Side-chain swaps in a nanobody against a Sphingobacterium acetyltransferase

A phenylalanine at the end of a helix, just before the acidic C-terminal tail, marked the site addressed on this GNAT family acetyltransferase from Sphingobacterium. Every structure and binding outcome described here was computed, and none was measured.

The target sequence was: MTLKVLEKKHNRKGFSCGVVELDNYIKQYVSQDVKRKLAVCYILGDEDANVVAYYTLSSSRVDLNDIPDDLKGSLTYTEIPVVIIGRLAVHVDYQGNKLGQILLIDALKRIIEISALVGNHAVIVDPINESAEKFYAKFGFVELKDSKRMFLPLKTIATLFETE

The starting nanobody was: QVQLQESGGGLVQPGGSLRLSCAASGFDDDTLAMSWVRQAPGEGREWVSSIFWEGVLTYYADSVKGRFTIARDNVKNTLYLLMDSLKSDDTAVYYCARAEFPEGYKSWGQGTQVTVSS

The two are predicted to dock like this:
């Protein structure tokens, strides 16, 4: 089971995750973002190339002052480069099977690989609801100050895959 | 806390196969991943492979991809590393490790020696 970059051959018409905004994005808007280099979309497809699940990655930044004091470390820049997982969704027929967790771990592994090519300190997410907040919190994401946005230092996960 | 014990190492000729096992005292919701990490004489530790507890998502270092397979048995609480087409460069002590967020690798086994020699 391997996530792939979204291509023309992938069928997006039947995608439904229970959140209209996320359904509309993969069906109607993602191609424009990809063409403009605003996002890259990764999908899990079935045998007929129907999209079962997807996430997006984009570059972003966070203000140092929004980071909890215990996570700032010795950082001195006012803006810190990050990668955002802009969207993460699983088709309703496949929910309850831990696919959301699988997507997140795949995204984190890929972000570690990106960080070898371009500076990137952390991962951010914007949880769409309280259930999503609880989901990300289980993986060590913490809320930024005065925000629902959540933050995970890349160092936390990168050590799992490092050679010394 | 979680106790890990490796077994199955030994002496094998190049091209041979081994299966390593890692018995765990238990897996819980805090376990992010189980991993194999190896250390050759005089070298630092090298990540080999990981399997994420909640699914079948597996990752391999480029040096072992296509030759090694990580697997787990949830009934026996055992992690496996199936090693095929072994090379002299695979000679190392192999450690089983358990990762949690946010701490990373928190539990390590004592290691099992794999020696690939003519």
């Amino acid at each position: 089971m391997t996530l792939k970059v979204l291509e023309k051959k992938h069928n997006r018409k039947g995608f439904s995750c229970g959140v209209v905004e996320l359904d509309n994005y993969i069906k109607q808007y993602v191609s424009q973002d990809v063409k403009r280099k605003l996002a890259v979309c990764y999908i899990l497809g079935d045998e007929d190339a129907n999209v079962v699940a997807y996430y997006t990655l984009s570059s972003s930044r966070v203000d140092l002052n929004d980071i909890p004091d215990d996570l700032k470390g010795s950082l001195t820049y006012t803006e810190i480069p990050v990668v955002i997982i802009g969207r993460l969704a699983v088709h309703v027929d496949y929910q309850g099977n831990k696919l959301g967790q699988i997507l997140l771990i795949d995204a984190l592994k890929r972000i570690i690989e990106i960080s070898a090519l371009v500076g990137n300190h952390a991962v951010i997410v914007d949880p769409i609801n309280e259930s999503a907040e609880k989901f990300y919190a289980k993986f060590g994401f913490v809320e930024l100050k005065d925000s629902k946005r959540m933050f995970l230092p890349l160092k936390t996960i990168a050590t799992l895959f490092e050679t010394e | 806390q979680v106790q890990l014990q490796e077994s199955g190492g030994g002496l094998v000729q190049p091209g041979g196969s081994l299966r390593l096992s890692c018995a765990a005292s238990g897996f819980d919701d805090d376990t992010l991943a189980m991993s194999w990490v190896r250390q050759a004489p005089g070298e630092g530790r090298e990540w080999v492979s990981s399997i994420f507890w909640e699914g079948v998502l597996t990752y391999y270092a480029d040096s072992v991809k296509g030759r090694f397979t990580i697997a787990r048995d949830n009934v026996k609480n055992t992690l496996y590393l199936l090693m095929d087409s072994l090379k002299s460069d695979d000679t190392a002590v192999y450690y089983c490790a358990r990762a949690e967020f946010p701490e990373g690798y928190k539990s390590w086994g004592q290691g099992t020696q794999v020696t690939v020699s003519s």

Numbering ran sequentially along each chain, without an antibody scheme, and residues below belong to the binder unless assigned to the target. Each round altered the parent sequence, the best design up to that point.

With p.Glu54Leu/p.Leu57His/p.Tyr59Ala in place in round 1, predicted binding fell sharply. In CDR2, Glu54 had formed a salt bridge with target Lys98, Leu57 had rested on target Ile102 and Ile105, and Tyr59 had covered target Lys109 and Phe161. The variant had no reliable pose, and no single swap could be blamed.

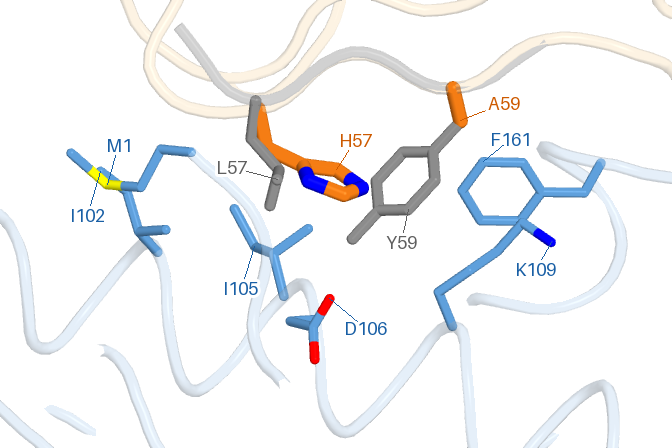
The swaps p.Leu57His/p.Tyr59Ala are overlaid on the parent pose near target Ile102, Ile105 and Lys109, with old side chains gray, new ones orange and target residues blue. These views use one predicted model apiece and draw its polar contacts as dashes; the text goes by what most predictions agree on, which may be fewer bonds.

When round 2 made p.Leu32Phe/p.Phe101Leu/p.Gly104Val, modelled binding went far down. Leu32 in CDR1 had met target Ile105, while in CDR3 Phe101 had lain against target Phe139, Thr156 and Ile157, and Gly104 had grazed target Leu160. Although every replacement was hydrophobic, no credible complex emerged.

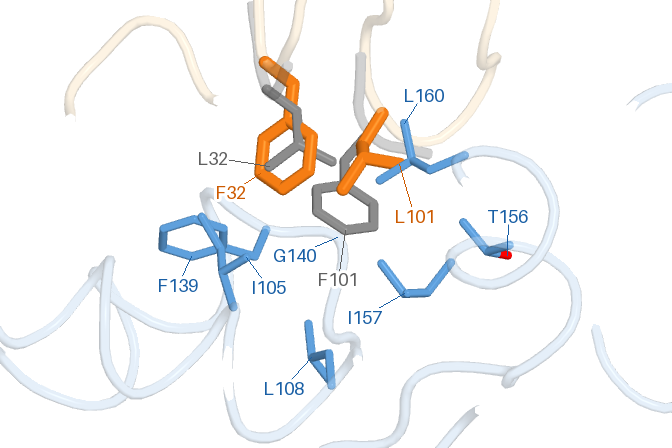
The swaps p.Leu32Phe/p.Phe101Leu appear with target Ile105, Phe139 and Ile157.

Once p.Phe52Val/p.Tyr59Glu/p.Phe101Tyr was applied in round 3, contact was expected to weaken greatly, and the pose became uncertain. Valine removed the CDR2 ring lying on target Ile105 and Phe161, while the other swaps added polarity at packing positions. Any of these might have mattered.

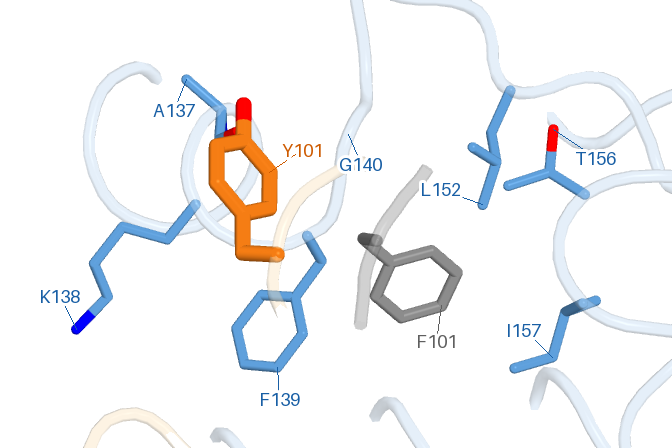
The swap p.Phe101Tyr is overlaid on the parent pose beside target Phe139, Thr156 and Ile157.

For p.Ala99Val in round 4, the direction of predicted binding was steeply downward. Ala99 in CDR3 had only brushed target Leu160, yet the variant could not be placed reliably, suggesting little room for a branched side chain.

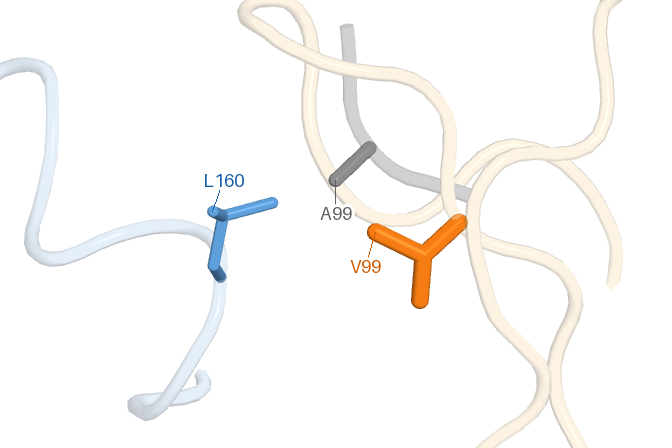
The swap p.Ala99Val appears with target Leu160.

Owing to p.Glu54Ser in round 5, the modelled complex weakened and lacked a dependable pose. Short, neutral serine could not replace the salt bridge to target Lys98, so that charge pair probably helped hold CDR2 in place.

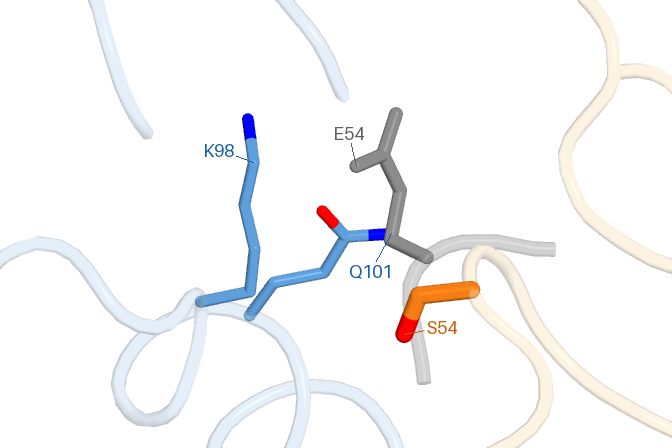
The swap p.Glu54Ser is overlaid on the parent pose near target Lys98 and Gln101.

With p.Asp29Phe/p.Phe101Pro/p.Lys106Asn in place in round 6, computed binding fell heavily, leaving no trustworthy pose. Asp29 and Lys106 had lacked steady contacts, so losing the Phe101 ring from target Phe139 and Ile157 was a plausible but unisolated cause. The starting design remained the parent sequence.

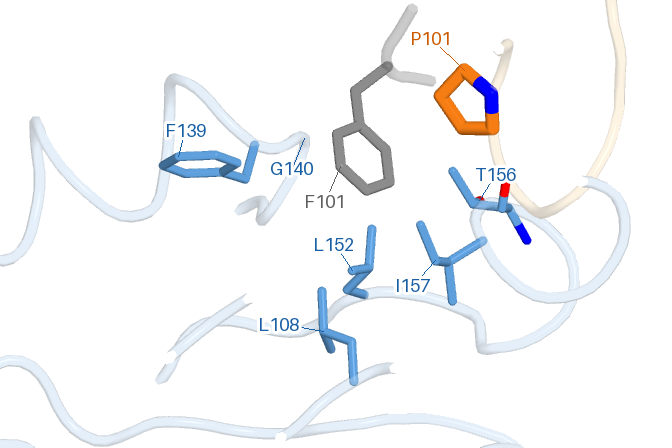
The swap p.Phe101Pro is overlaid on the parent pose beside target Phe139 and Ile157.

When round 7 made p.Ala33Gly/p.Trp53Phe/p.Val56Ser, predicted binding went up greatly. None of the old residues had held a steady contact, nor did Gly33. In CDR2, however, Phe53 now lay on target Gln101, Ile102 and Ile105, and Ser56 met target Ile102. Elsewhere Trp47 gained target Lys109 and Phe101 gained target Ile105, while Tyr59 left target Phe161. The smaller ring may have fitted the helix better, but the swaps were not tested separately. All three entered the parent sequence.

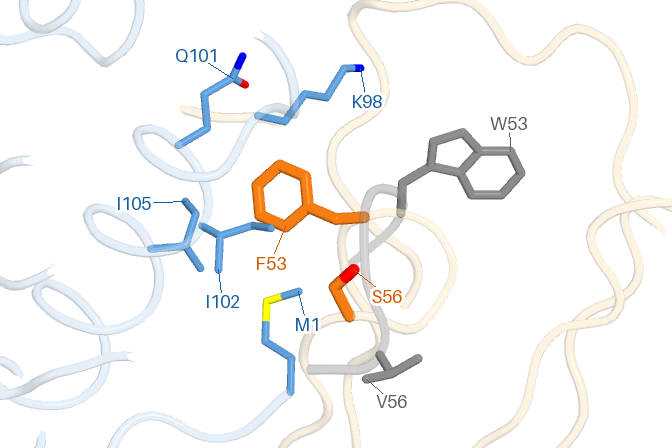
The swaps p.Trp53Phe/p.Val56Ser appear near target Gln101, Ile102 and Ile105, with the old binder overlaid on the new pose.

Once p.Phe101Ile was applied in round 8, contact was expected to strengthen. Isoleucine kept the ring's contacts with target Phe139, Ile157 and Leu160 but gave up target Ile105. A compact, branched group perhaps suited this hydrophobic patch, although the contacts alone did not explain the gain. The swap was carried forward.

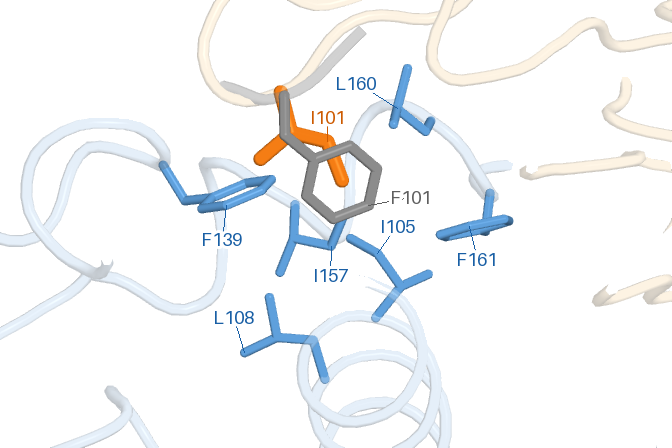
The swap p.Phe101Ile appears with target Ile105, Phe139, Ile157 and Leu160.

For p.Phe53Glu/p.Tyr59Glu/p.Gly104Val in round 9, computed binding pointed sharply downward, with no convincing pose. Phe53 had covered target Ile102 and Ile105, a poor setting for a carboxylate, and Tyr59 had by now been hydrogen-bonded to target Asp106, which might repel glutamate. Added bulk beside target Leu160 could also have contributed.

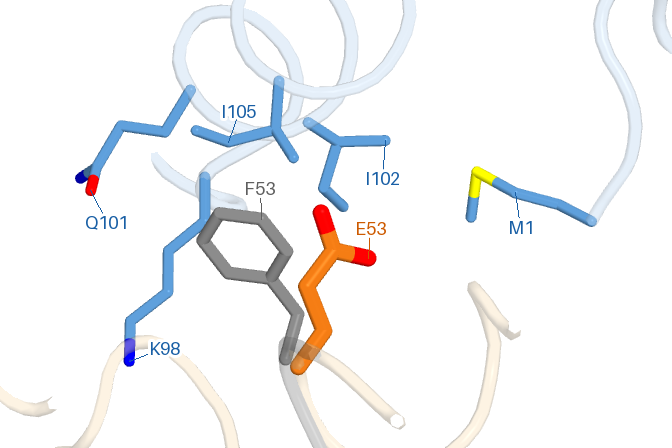
The swap p.Phe53Glu is overlaid on the parent pose near target Gln101, Ile102 and Ile105.

Owing to p.Tyr105Met in round 10, the predicted complex weakened greatly. This CDR3 tyrosine had pressed against target Leu160 and hydrogen-bonded to its backbone. Methionine, lacking both ring and hydroxyl, merely skimmed target Thr159, Leu160 and Thr163. Framework Arg45 also traded its backbone bond with target Glu164 for one with target Thr163, suggesting that tyrosine had helped align the tail.

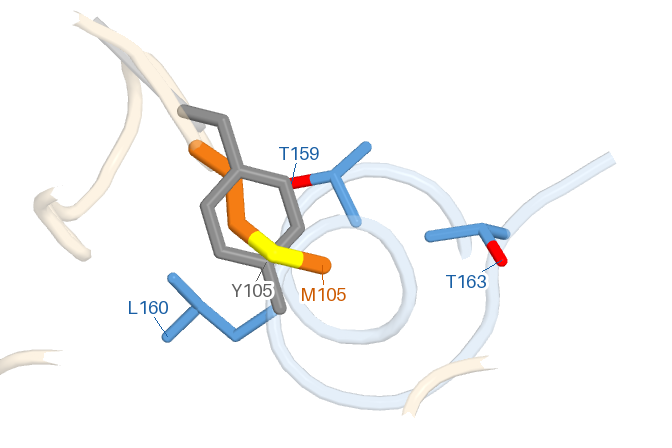
The swap p.Tyr105Met appears with target Thr159, Leu160 and Thr163.

With p.Ala99Val/p.Ile101Pro/p.Pro102Gly in place in round 11, modelled binding fell steeply. Val99 scarcely reached target Leu160, where alanine had been seated. Pro101 met target Lys138 instead of the hydrophobic patch, and Gly102 lost proline's close fit against target Phe139 and Gly140. CDR3 appeared to have loosened as a whole.

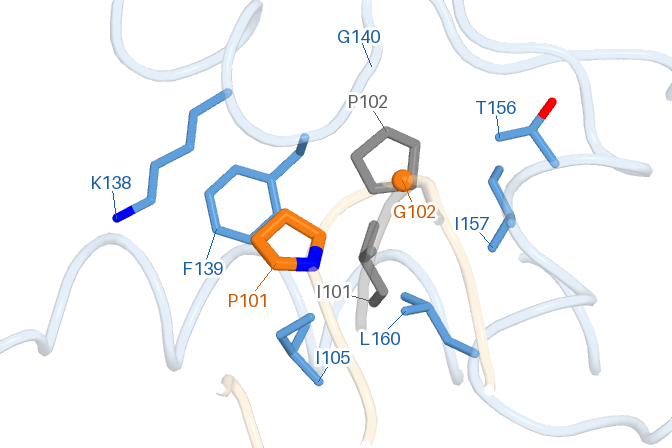
The swaps p.Ile101Pro/p.Pro102Gly appear with target Lys138, Phe139 and Gly140.

When round 12 made p.Ser50Asp, predicted binding went far down. This CDR2 serine had lightly touched target Phe161, whereas aspartate formed a salt bridge with target Lys109. The pose shifted, and framework Arg45, Glu46 and Trp47 lost contacts with target Glu164, Thr163 and Leu160, respectively. The new charge pair apparently cost more than it returned.

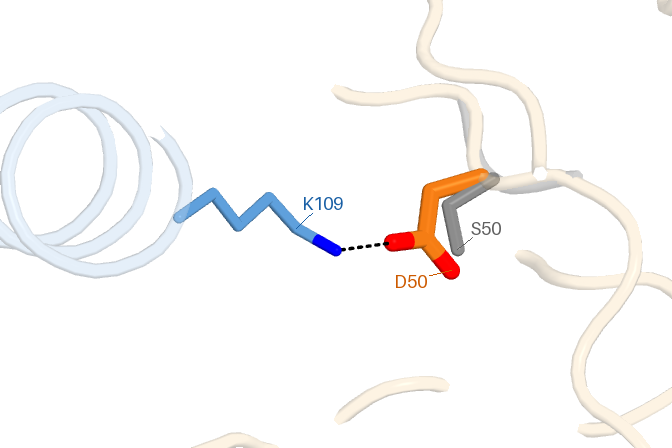
The swap p.Ser50Asp appears near target Lys109, with the old binder overlaid on the new pose.

Once p.Tyr59Ser was applied in round 13, contact was expected to weaken severely, and no pose was secure. Serine kept a hydroxyl but probably lacked the reach to bond with target Asp106 and the surface to support target Lys109.

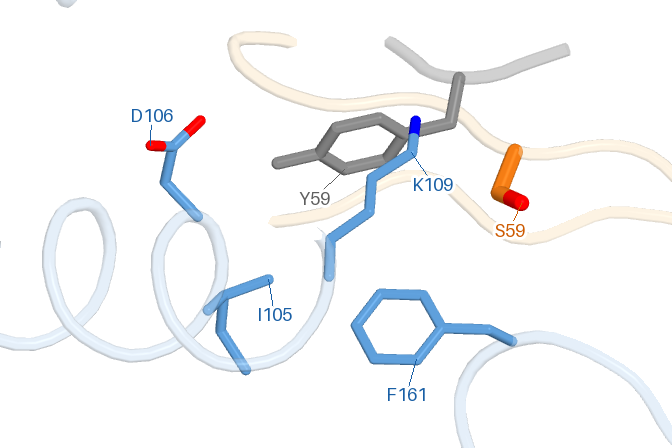
The swap p.Tyr59Ser appears with target Asp106 and Lys109.

For p.Ser50Ala in round 14, the direction of modelled binding was strongly downward. The faint contact with target Phe161 vanished, Trp47 and Ala99 left target Leu160, and Trp47 lost its backbone bond with target Glu162. Since aspartate had also fared badly, a small, neutral hydroxyl here may have organized neighbouring residues.

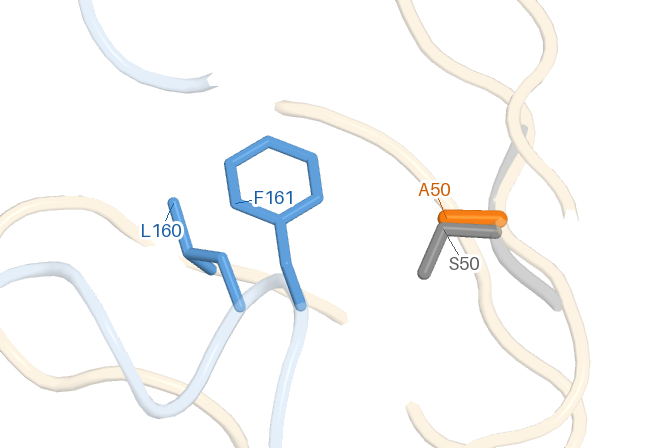
The swap p.Ser50Ala appears with target Leu160 and Phe161.

Owing to p.Phe53Trp/p.Ser56Phe/p.Leu57Trp in round 15, the computed complex weakened drastically and had no reliable arrangement. The old residues had all converged on target Ile102, with Ser56 also bonded backbone to backbone with target Met1. Enlarging them together probably overcrowded CDR2.

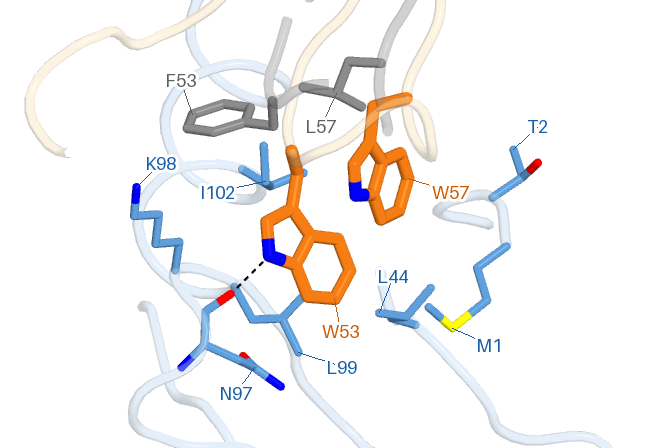
The swaps p.Phe53Trp/p.Leu57Trp appear with target Met1, Lys98 and Ile102.

With p.Leu57Tyr in place in round 16, predicted binding fell sharply. Leucine had spanned target Ile102 and Ile105, whereas tyrosine lay on target Leu3 and Ile102. Despite new contacts elsewhere, Ser56 lost target Met1 and Ile102, and Trp47 lost its bond with target Glu162. The longer side chain seemed to unseat its neighbour.

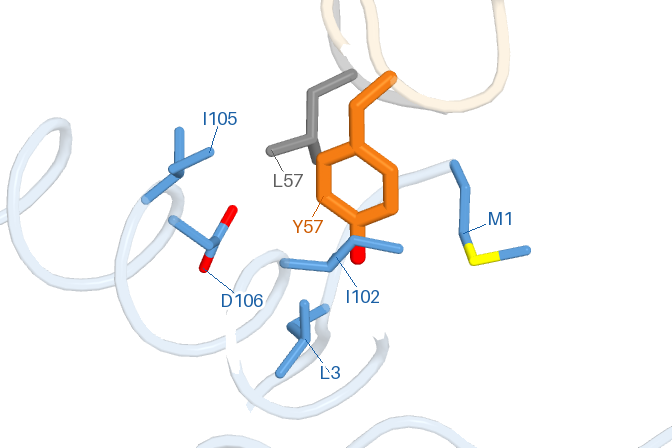
The swap p.Leu57Tyr appears with target Leu3, Ile102 and Ile105.

The best design came from round 8, carried p.Ala33Gly/p.Trp53Phe/p.Val56Ser/p.Phe101Ile, and was predicted to bind far better than the start. Its sequence was: QVQLQESGGGLVQPGGSLRLSCAASGFDDDTLGMSWVRQAPGEGREWVSSIFFEGSLTYYADSVKGRFTIARDNVKNTLYLLMDSLKSDDTAVYYCARAEIPEGYKSWGQGTQVTVSS

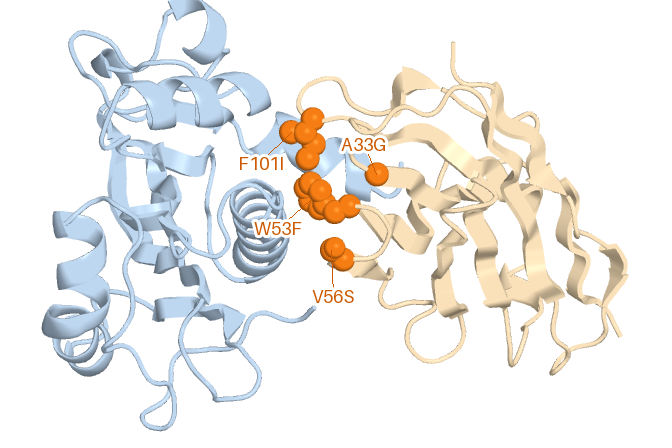
The whole final complex shows the target in pale blue and the binder in pale orange, with side chains that differ from the start as orange spheres.

Overall, the predictions favored closely fitted hydrophobic side chains at two target surfaces. Phe52, Phe53 and Leu57, beside a small Ser56, covered the helix bearing target Ile102 and Ile105, while compact Ala99, Ile101 and Pro102 covered the patch around target Phe139, Ile157 and Leu160. Tyrosines at 59 and 105 combined packing with hydrogen bonds, and framework residues 45 to 47 held the target's tail, with Trp47 joining Phe52 on target Phe161. The models also preferred serine at 50 and, in the starting design, glutamate at 54, although neither was among the main final contacts. They disfavored added bulk at 57 or 99, replacement of either tyrosine, and a new salt bridge gained at the expense of the tail contacts.